# Mutations in an antibody Fv modelled against a gamma-butyrobetaine hydroxylase-like domain

An arginine on a short helix stood out at the target site, where it faced two aspartates and another arginine of the starting antibody Fv. The target was a gamma-butyrobetaine hydroxylase-like N-terminal domain-containing protein from Chloroflexota. All structures and changes in binding described here were computed, and none was measured.

Target sequence: MTAPRPKEITLDRTRRMLVVGWQDGHLSEYGWRGLRASCPCAECAGGDENMGRPPDPREFFKTDSPGPRNTLNEVGLVGNYALTLTWGDGHHAGIFNWAFLRGLCPCPQCFPSQSSV

Starting design: VH: DVQLQESGPSLVKPSQTLSLTCSVTGDSVEDDLWSWIRKFPGNRLEYMGYVANDDTNAYNPSLKSRISITRDTSKNQYYLDLNSVTTEDTATYYCANDGGDYWGQGTLVTVSA VL: DIVLTQSPATLSVTPGNSVSLSCRASQSIKKYLHWYQQKSHESPRLLIKYAKNRESGIPSRFSGSGSGTDFTLSINSVETEDFGMYFCQQRYNLHDTFGGGTKLEIK

Modelled complex:
């Protein structure tokens, strides 16, 4: 089963979030610091041997750290299957495919916090 | 540099509540998810649960009727309360951030009549 | 509950030789497996996140592999400071669990 595709993508500079409306009706809100911490590129993984780490929504439960590294300047499309993100420090190497991006969603429906697991 | 330190009683009687404090320095309790882990005699580790920056929890199901993990951001501390203890709760208790990068030194708690 | 089974329970090795430690999950946990080392009288130390991602400061002789249900921690050319307990931890769901551990000891 392939991940749903985005229907709408918005940069919210006031809240420092990337907002994705998906074709299945779901809404994801991603804090910029969490997206940068989750960048899948080789440099951010700590080298080629560390590539392929899975998405982890837990990164979005950490407090924002404003600065050029965590400032999202631009969102680009890669074909019909991914985004590229360009950051205030010039970093732009990460490719966030739809499955990975959906796997990062920290909302209670996608990533429930519960005391009775 | 981030440091965690457990404090609380080293001896607790059966049926009482075990209460421990983790004091965090070098980082804010608001900035991470904070966990409790215990190590039983025989070297078995058990993840107990965490508290998140929105005060939500995830608890080990075997403990869920007895456990509470809370935090106090003004004191930069978080807490473990484990109710109705038995001798099987004897363990070394660790506080840690949930990612596992920082751990306290651990505190041995003995449950004994 | 997701059960992690570590084997062997004890592994005796002469320093300089290489070893592999096994962790098997009762169901797929994709790549959400971490490895820890715990020496006597110390707190656990995170070695590997997400099956293969070595933490900063961890020597390159440590490496992780696997996905799904079968995972391996490899230590190439074991050094004397490597002896101790090794634990795997799954983080696939909110109910994290640990394996029973493997004791690495001098032969």
């Amino acid at each position: 089963m392939t991940a749903p595709r985005p229907k709408e993508i918005t940069l919210d500079r006031t809240r420092r979030m990337l907002v994705v409306g998906w074709q299945d009706g779901h809404l994801s809100e991603y804090g910029w610091r969490g997206l940068r911490a989750s960048c899948p590129c080789a440099e951010c993984a700590g080298g080629d041997e560390n590539m392929g780490r899975p998405p982890d929504p837990r990164e979005f439960f950490k407090t924002d750290s404003p600065g050029p590294r965590n400032t999202l300047n631009e969102v680009g499309l890669v074909g019909n299957y991914a985004l590229t993100l360009t950051w205030g420090d010039g970093h732009h190497a990460g490719i966030f495919n739809w499955a990975f991006l959906r796997g990062l969603c920290p909302c209670p429906q996608c990533f429930p916090s519960q005391s009775s697991v | 540099d981030v440091q965690l330190q457990e404090s609380g009683p080293s001896l607790v009687k059966p049926s009482q509540t075990l209460s421990l404090t983790c004091s965090v320095t070098g980082d804010s309790v608001e900035d991470d998810l904070w966990s409790w882990i215990r190590k039983f005699p025989g070297n078995r580790l058990e993840y107990m649960g965490y508290v998140a920056n929105d005060d939500t929890n995830a608890y080990n199901p075997s403990l869920k009727s007895r456990i509470s993990i809370t935090r106090d951001t003004s004191k930069n501390q978080y807490y473990l309360d484990l109710n109705s203890v038995t001798t099987e709760d004897t363990a070394t208790y660790y506080c840690a951030n949930d990612g596992g990068d920082y751990w306290g030194q651990g505190t041995l708690v003995t449950v004994s009549a | 509950d997701i059960v992690l089974t570590q084997s062997p329970a004890t592994l005796s090795v002469t320093p300089g030789n290489s070893v592999s430690l096994s962790c098997r999950a009762s169901q797929s946990i994709k790549k959400y497996l971490h490895w820890y080392q715990q020496k006597s009288h110390e707190s656990p130390r995170l070695l590997i996140k997400y099956a293969k991602n070595r933490e900063s400061g961890i020597p390159s002789r440590f490496s992780g592999s696997g996905s799904g249900t079968d995972f391996t921690l490899s230590i190439n050319s074991v050094e004397t400071e490597d002896f101790g307990m090794y634990f795997c931890q799954q983080r696939y769901n909110l109910h994290d669990t640990f394996g029973g551990g493997t004791k690495l000891e001098i032969k």

Numbering is sequential along each chain and follows no antibody scheme. Binder residues are labelled heavy or light. Each mutation was made in the best design so far and compared with it.

Trial 1. The heavy Asn57Arg variant was predicted to bind the target worse. The original asparagine, in CDR-H2, only grazed target Gln114, and the variant could not be placed on the target with confidence. So marginal a contact did not explain the loss, and the mutation was dropped.

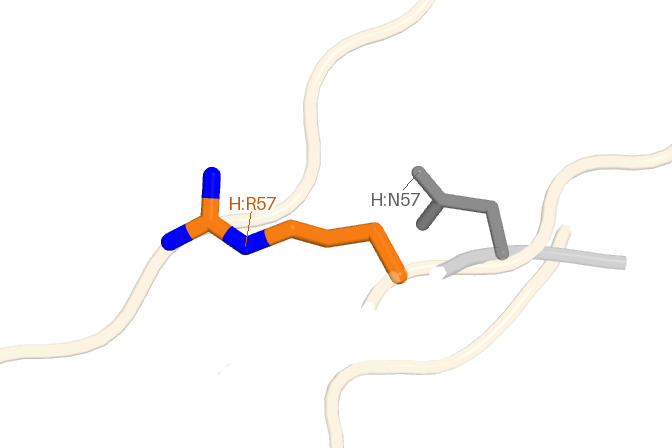
Close-up of heavy Asn57Arg, with the old side chain gray and the new one orange; target residues, blue in these views, are too distant to be drawn here. The close-ups each come from a single predicted structure, whose polar contacts are dashed; the discussion ignores those that don't recur across predictions.

Trial 2. Light Asn53Gly likely made the binder neither tighter nor looser. Packing of this CDR-L2 position against target Asn50 dwindled to a faint touch, and light Lys52 lost its hydrogen bond to the backbone of target Met51, while heavy Ala52 gained contact with target Phe61. This edge of the interface appeared to contribute little. The starting design was retained.

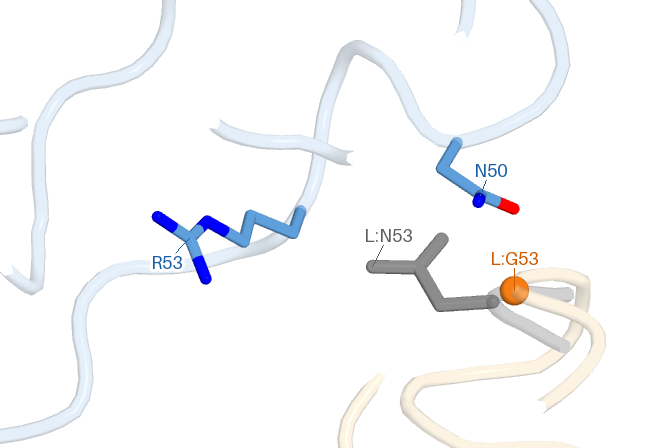
Close-up of light Asn53Gly with target Asn50 and Arg53.

Trial 3. Heavy Asn53Asp gave a predicted affinity that was severely compromised. The CDR-H2 asparagine had packed on target Phe61 and hydrogen-bonded to its backbone, whereas the variant yielded no reliable model of the complex. Aspartate has nearly the same shape but is charged and cannot donate a side-chain hydrogen bond, which probably suited it poorly to this spot. Asparagine was kept.

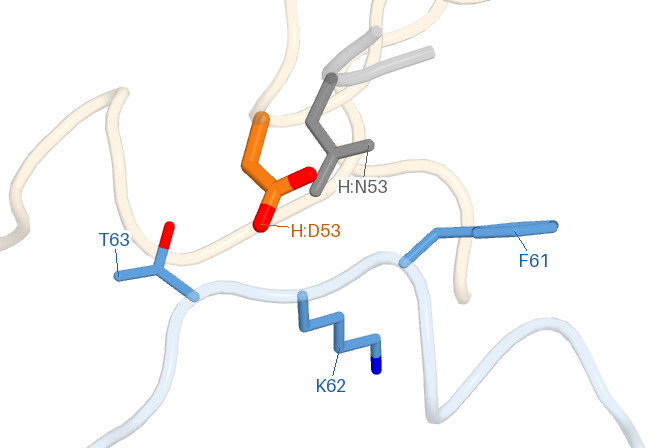
Close-up of heavy Asn53Asp with target Phe61, Lys62 and Thr63.

Trial 4. The computed verdict on light Tyr32Phe was detrimental. In CDR-L1, the tyrosine lay against target Pro54 and hydrogen-bonded to the backbone of target Pro55. Phenylalanine lacks the hydroxyl for that bond, a plausible cause, although the variant's position on the target was too uncertain to confirm it. The mutation was discarded.

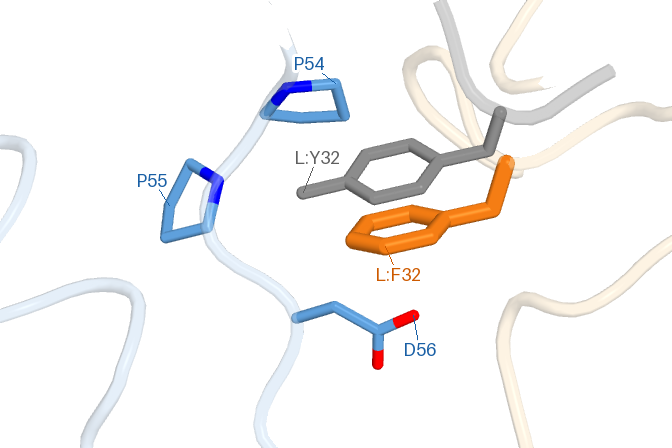
Close-up of light Tyr32Phe with target Pro54, Pro55 and Asp56.

Trial 5. The light Arg91Lys variant was expected to bind less well. Despite their like charges, the CDR-L3 arginine packed on target Arg58 and made a backbone hydrogen bond to it. No dependable arrangement emerged for the lysine variant, but the outcome suggested that positive charge alone could not replace arginine, which stayed.

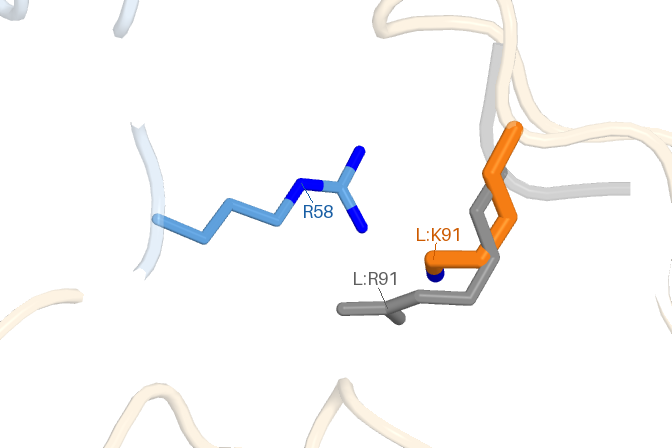
Close-up of light Arg91Lys with target Arg58.

Trial 6. Light Leu94Arg likely made the Fv a tighter binder. The CDR-L3 leucine had packed on target Phe111, Ser113 and Gln114. Arginine gave up Gln114, kept the other two, reached target Phe61 and Pro112, and hydrogen-bonded to the backbone of Phe111. Heavy Leu33 also gained contact with target Lys62. A long side chain with a hydrogen-bonding tip seemed well suited to bridging the target's helix and C-terminal loop. This variant became the best design so far.

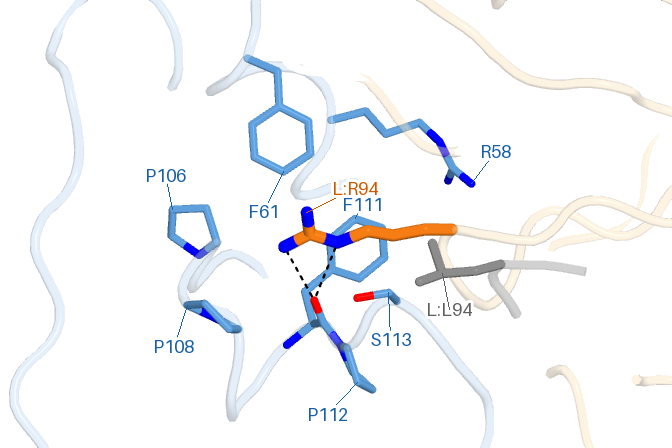
Close-up of light Leu94Arg with target residues including Phe61, Phe111, Pro112 and Ser113.

Trial 7. Introduced into this new background, light Arg91Lys gave a lower predicted affinity. Lysine still packed on target Arg58 and still brought a like charge close to it, but the backbone hydrogen bond was gone. Arginine's flat guanidinium group can stack against another arginine, and lysine may have incurred the repulsion without fitting as well. The mutation was not adopted.

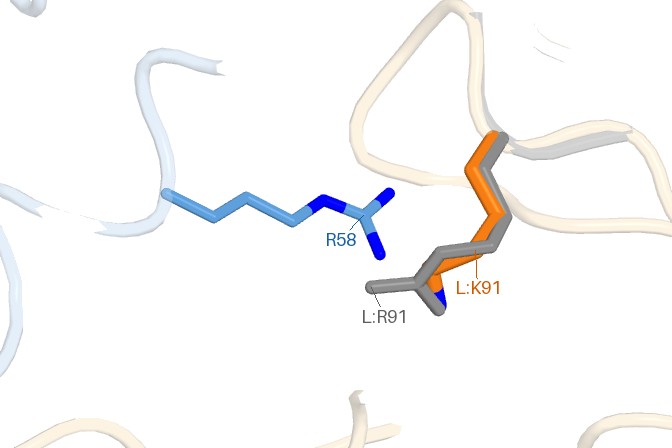
Close-up of light Arg91Lys with target Arg58.

Trial 8. Light Tyr50Ser was judged detrimental to modelled binding. The CDR-L2 tyrosine had packed on target Arg53 and Pro54 and hydrogen-bonded to target Asp56, and serine retained only the Pro54 contact. It was evidently too short to cover this loop, and a new bond from light Arg94 to the backbone of target Pro112 did not compensate. Tyrosine was retained.

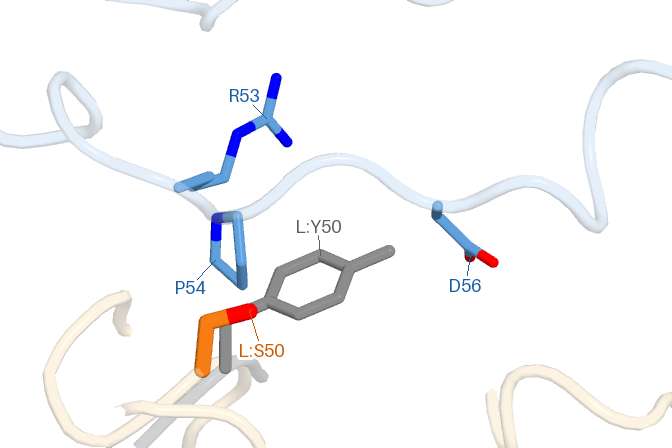
Close-up of light Tyr50Ser with target Arg53, Pro54 and Asp56.

Trial 9. The light Tyr92Leu variant was predicted to bind better. The CDR-L3 tyrosine had only brushed target Phe111, and leucine made similarly faint contact with target Phe111 and Ser115. Next door, light Asn93 began to pack on target Pro112. The smaller side chain may have let the loop settle closer, although its own contacts explained little. The mutation was carried forward.

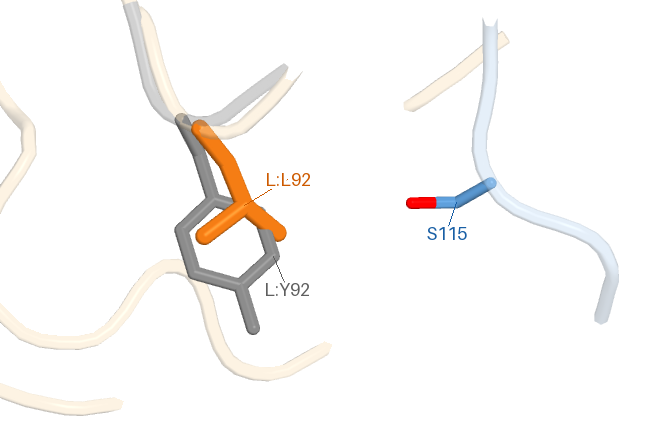
Close-up of light Tyr92Leu with target Ser115.

Trial 10. Heavy Asp31Gln likely left the binder about as tight as before. Both side chains at this CDR-H1 position barely reached target Lys62, so the negative charge was apparently doing little for the interface. The best design so far was unchanged.

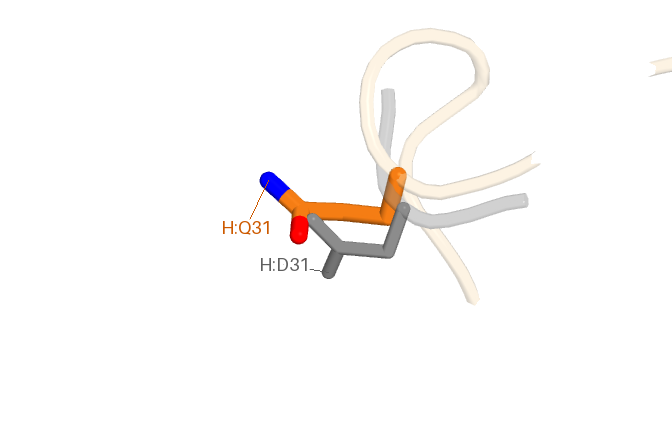
Close-up of heavy Asp31Gln, with no target residue near enough to be drawn.

Trial 11. With heavy Leu33Gln, the computed affinity fell sharply. The CDR-H1 leucine had packed on target Arg58, Phe61 and Lys62. Glutamine packed only on Phe61, although it added a hydrogen bond to the backbone of Arg58. Also lost were the salt bridge from heavy Asp32 to target Lys62 and the hydrogen bonds from light Gln27 to target Ser115 and from light Arg91 to target Arg58. A polar group seemed a poor exchange for leucine's nonpolar fit, and the mutation was rejected.

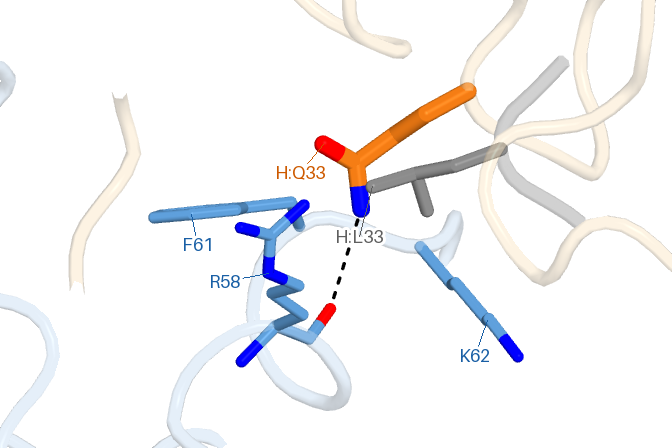
Close-up of heavy Leu33Gln with target Arg58, Phe61 and Lys62.

Trial 12. The predicted effect of light Tyr32Phe in the current background was detrimental. The ring still packed on target Pro54 and Pro55 and now met target Asp56, but the hydrogen bond to the Pro55 backbone was absent. Bonds from light Gln27 to target Ser115 and from light Arg94 to the backbone of target Pro106 also disappeared. Because ring packing survived, the result pointed to the hydroxyl, and tyrosine was kept.

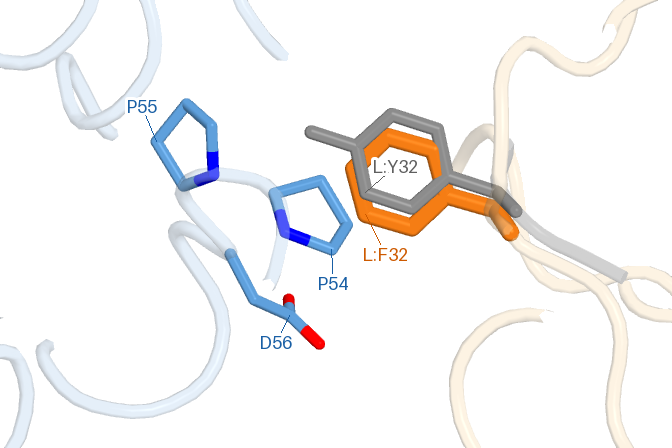
Close-up of light Tyr32Phe with target Pro54, Pro55 and Asp56.

Trial 13. The light Arg91Glu variant was expected to bind far worse. Glutamate packed on target Arg58 and formed a salt bridge with it, but lost the backbone hydrogen bond and lay near the like charge of target Asp56. Heavy Asn53, light Lys31 and light Asn53 gained packing, while light Gln27, Asn93 and Arg94 each lost a contact with the target's C-terminal loop. Heavy Asp98 and light Asp96 were already paired with Arg58 in the starting design, so another acid may have crowded the site with negative charge. Arginine was retained.

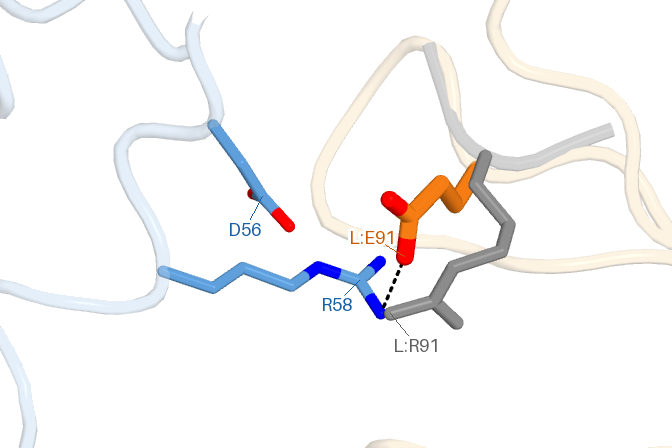
Close-up of light Arg91Glu with target Asp56 and Arg58.

Trial 14. Heavy Glu30Asp likely made binding neither stronger nor weaker. This CDR-H1 position hydrogen-bonded to target Thr63 through its backbone, so the bond survived the shortening of the side chain. Elsewhere, light Lys31 gained packing on target Pro54, and light Gln27 lost its bond to target Ser115. The mutation was not carried forward.

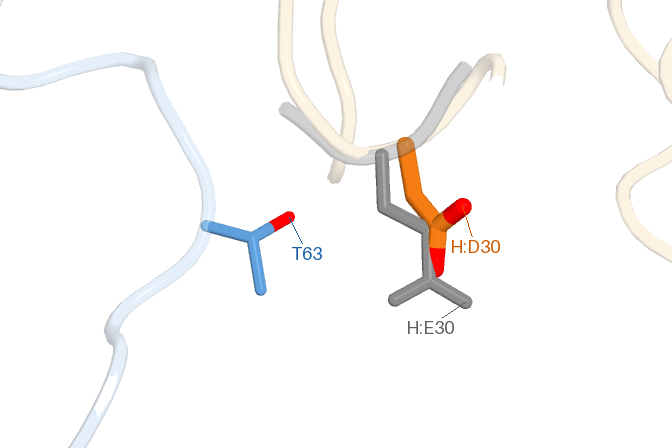
Close-up of heavy Glu30Asp with target Thr63.

Trial 15. Heavy Thr56Asn gave a predicted affinity that was greatly improved. Both residues packed on target Phe61 from CDR-H2, and the differences lay elsewhere. Heavy Tyr50 gained packing on target Arg58 and Phe61, and heavy Asn53 formed a backbone-to-backbone hydrogen bond with Phe61, while light Arg91 lost its packing and hydrogen bond to Arg58. Asparagine accommodates turns more readily than the branched threonine and may have let CDR-H2 close around Phe61. This variant became the best design so far.

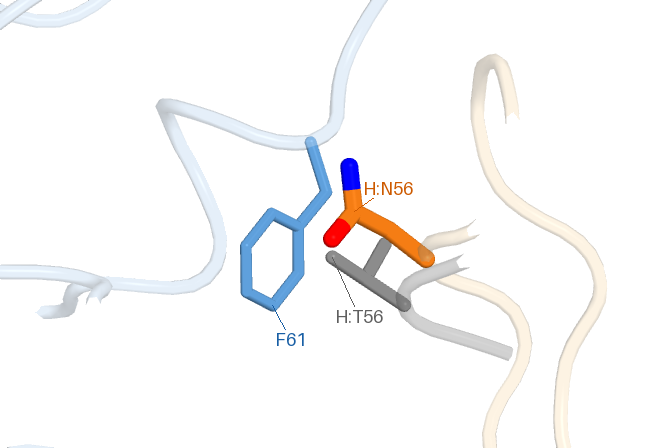
Close-up of heavy Thr56Asn with target Phe61.

Trial 16. Heavy Asp31Thr was computed to be inconsequential. Like aspartate and glutamine, threonine only skimmed target Lys62, consistent with a tolerant position at the rim of the interface. Aspartate was left in place.

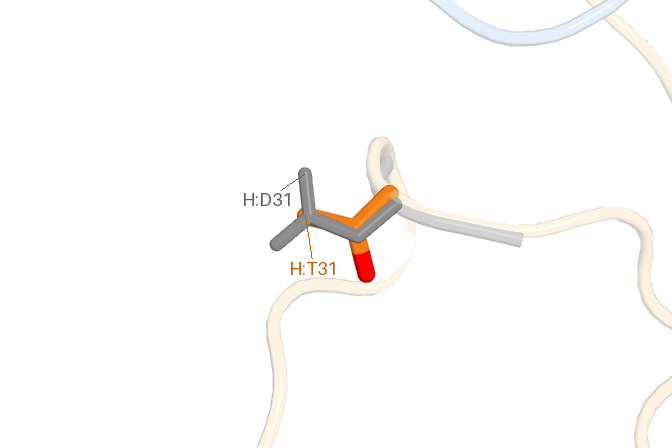
Close-up of heavy Asp31Thr, with no target residue near enough to be drawn.

Trial 17. In the updated background, the heavy Leu33Gln variant was predicted to bind much worse. Glutamine again traded packing on target Arg58 and Lys62 for a bond to the Arg58 backbone, while staying against target Phe61. Light Arg91 regained packing on Arg58, but heavy Tyr50 lost contact with Arg58 and Phe61, and heavy Arg71 lost a hydrogen bond to target Thr63. The disturbance thus appeared to spread beyond the mutated site, and leucine was kept.

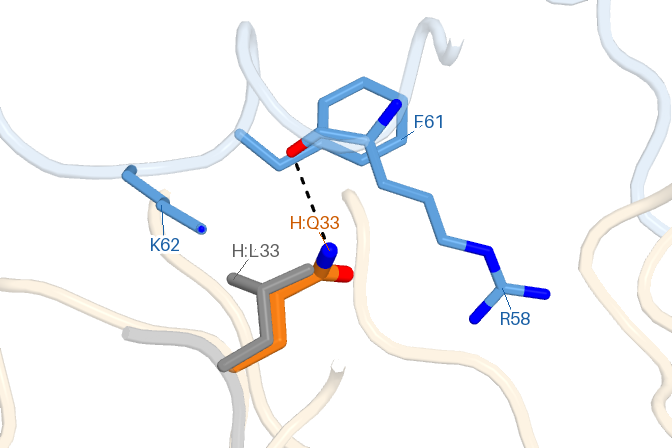
Close-up of heavy Leu33Gln with target Arg58, Phe61 and Lys62.

Trial 18. Heavy Leu33Tyr likely made the Fv a far looser binder. Tyrosine preserved packing on target Arg58, Phe61 and Lys62 and added a hydrogen bond to the Arg58 backbone, yet the same heavy Tyr50 and Arg71 contacts were lost as with glutamine. Both replacements were longer and more polar than leucine, so the position probably required a compact nonpolar side chain that left room for its neighbours. The mutation was discarded.

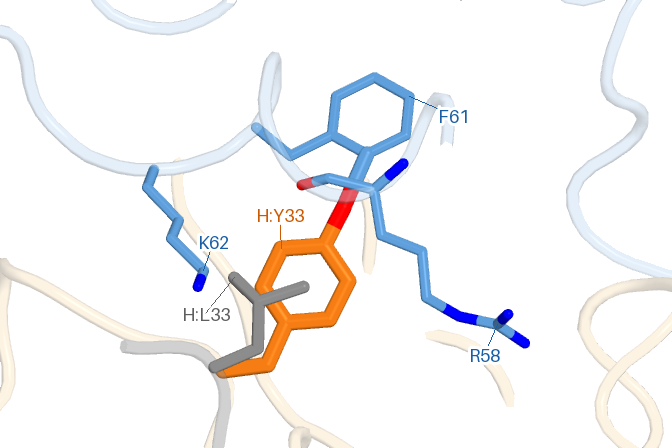
Close-up of heavy Leu33Tyr with target Arg58, Phe61 and Lys62.

The best design overall was that of trial 15, which combined light Leu94Arg, light Tyr92Leu and heavy Thr56Asn. Its interface was modelled with confidence, and it was predicted to bind far better than the starting design.

Final design: VH: DVQLQESGPSLVKPSQTLSLTCSVTGDSVEDDLWSWIRKFPGNRLEYMGYVANDDNNAYNPSLKSRISITRDTSKNQYYLDLNSVTTEDTATYYCANDGGDYWGQGTLVTVSA VL: DIVLTQSPATLSVTPGNSVSLSCRASQSIKKYLHWYQQKSHESPRLLIKYAKNRESGIPSRFSGSGSGTDFTLSINSVETEDFGMYFCQQRLNRHDTFGGGTKLEIK

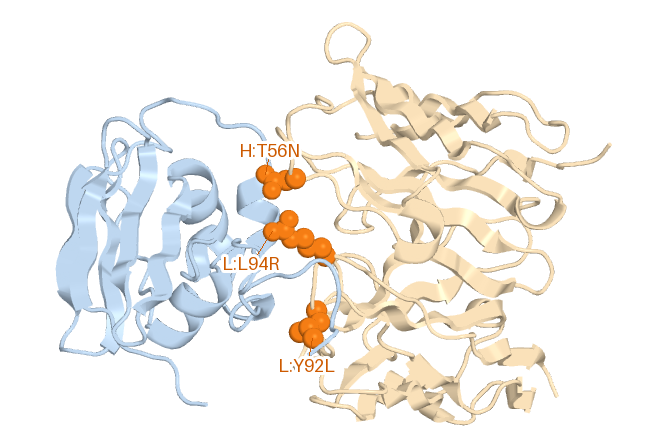
The whole final complex, with the target pale blue, the binder pale orange and the side chains that differ from the start shown as orange spheres.

Taken together, the predictions favored a binder that enclosed target Arg58 and Phe61 and held the loops on either side. Around Phe61, they favored a compact nonpolar leucine at heavy 33 and asparagines at heavy 53 and 56, with heavy Tyr50 packing alongside. Target Arg58 was paired with heavy Asp98 and light Asp96, neither of which was varied, and arginine was preferred at light 91 despite its like charge. The target loop from Arg53 to Asp56 called for tyrosines at light 32 and 50, including the hydroxyl at 32. Against the target's C-terminal loop, the predictions favored a long, hydrogen-bonding arginine at light 94 and leucine over tyrosine at light 92. Heavy 30, heavy 31 and light 53 tolerated the substitutions tried. The changes to avoid, on these predictions, were acids at heavy 53 or light 91, longer polar side chains at heavy 33, lysine at light 91, arginine at heavy 57, and trimming either light-chain tyrosine at 32 or 50.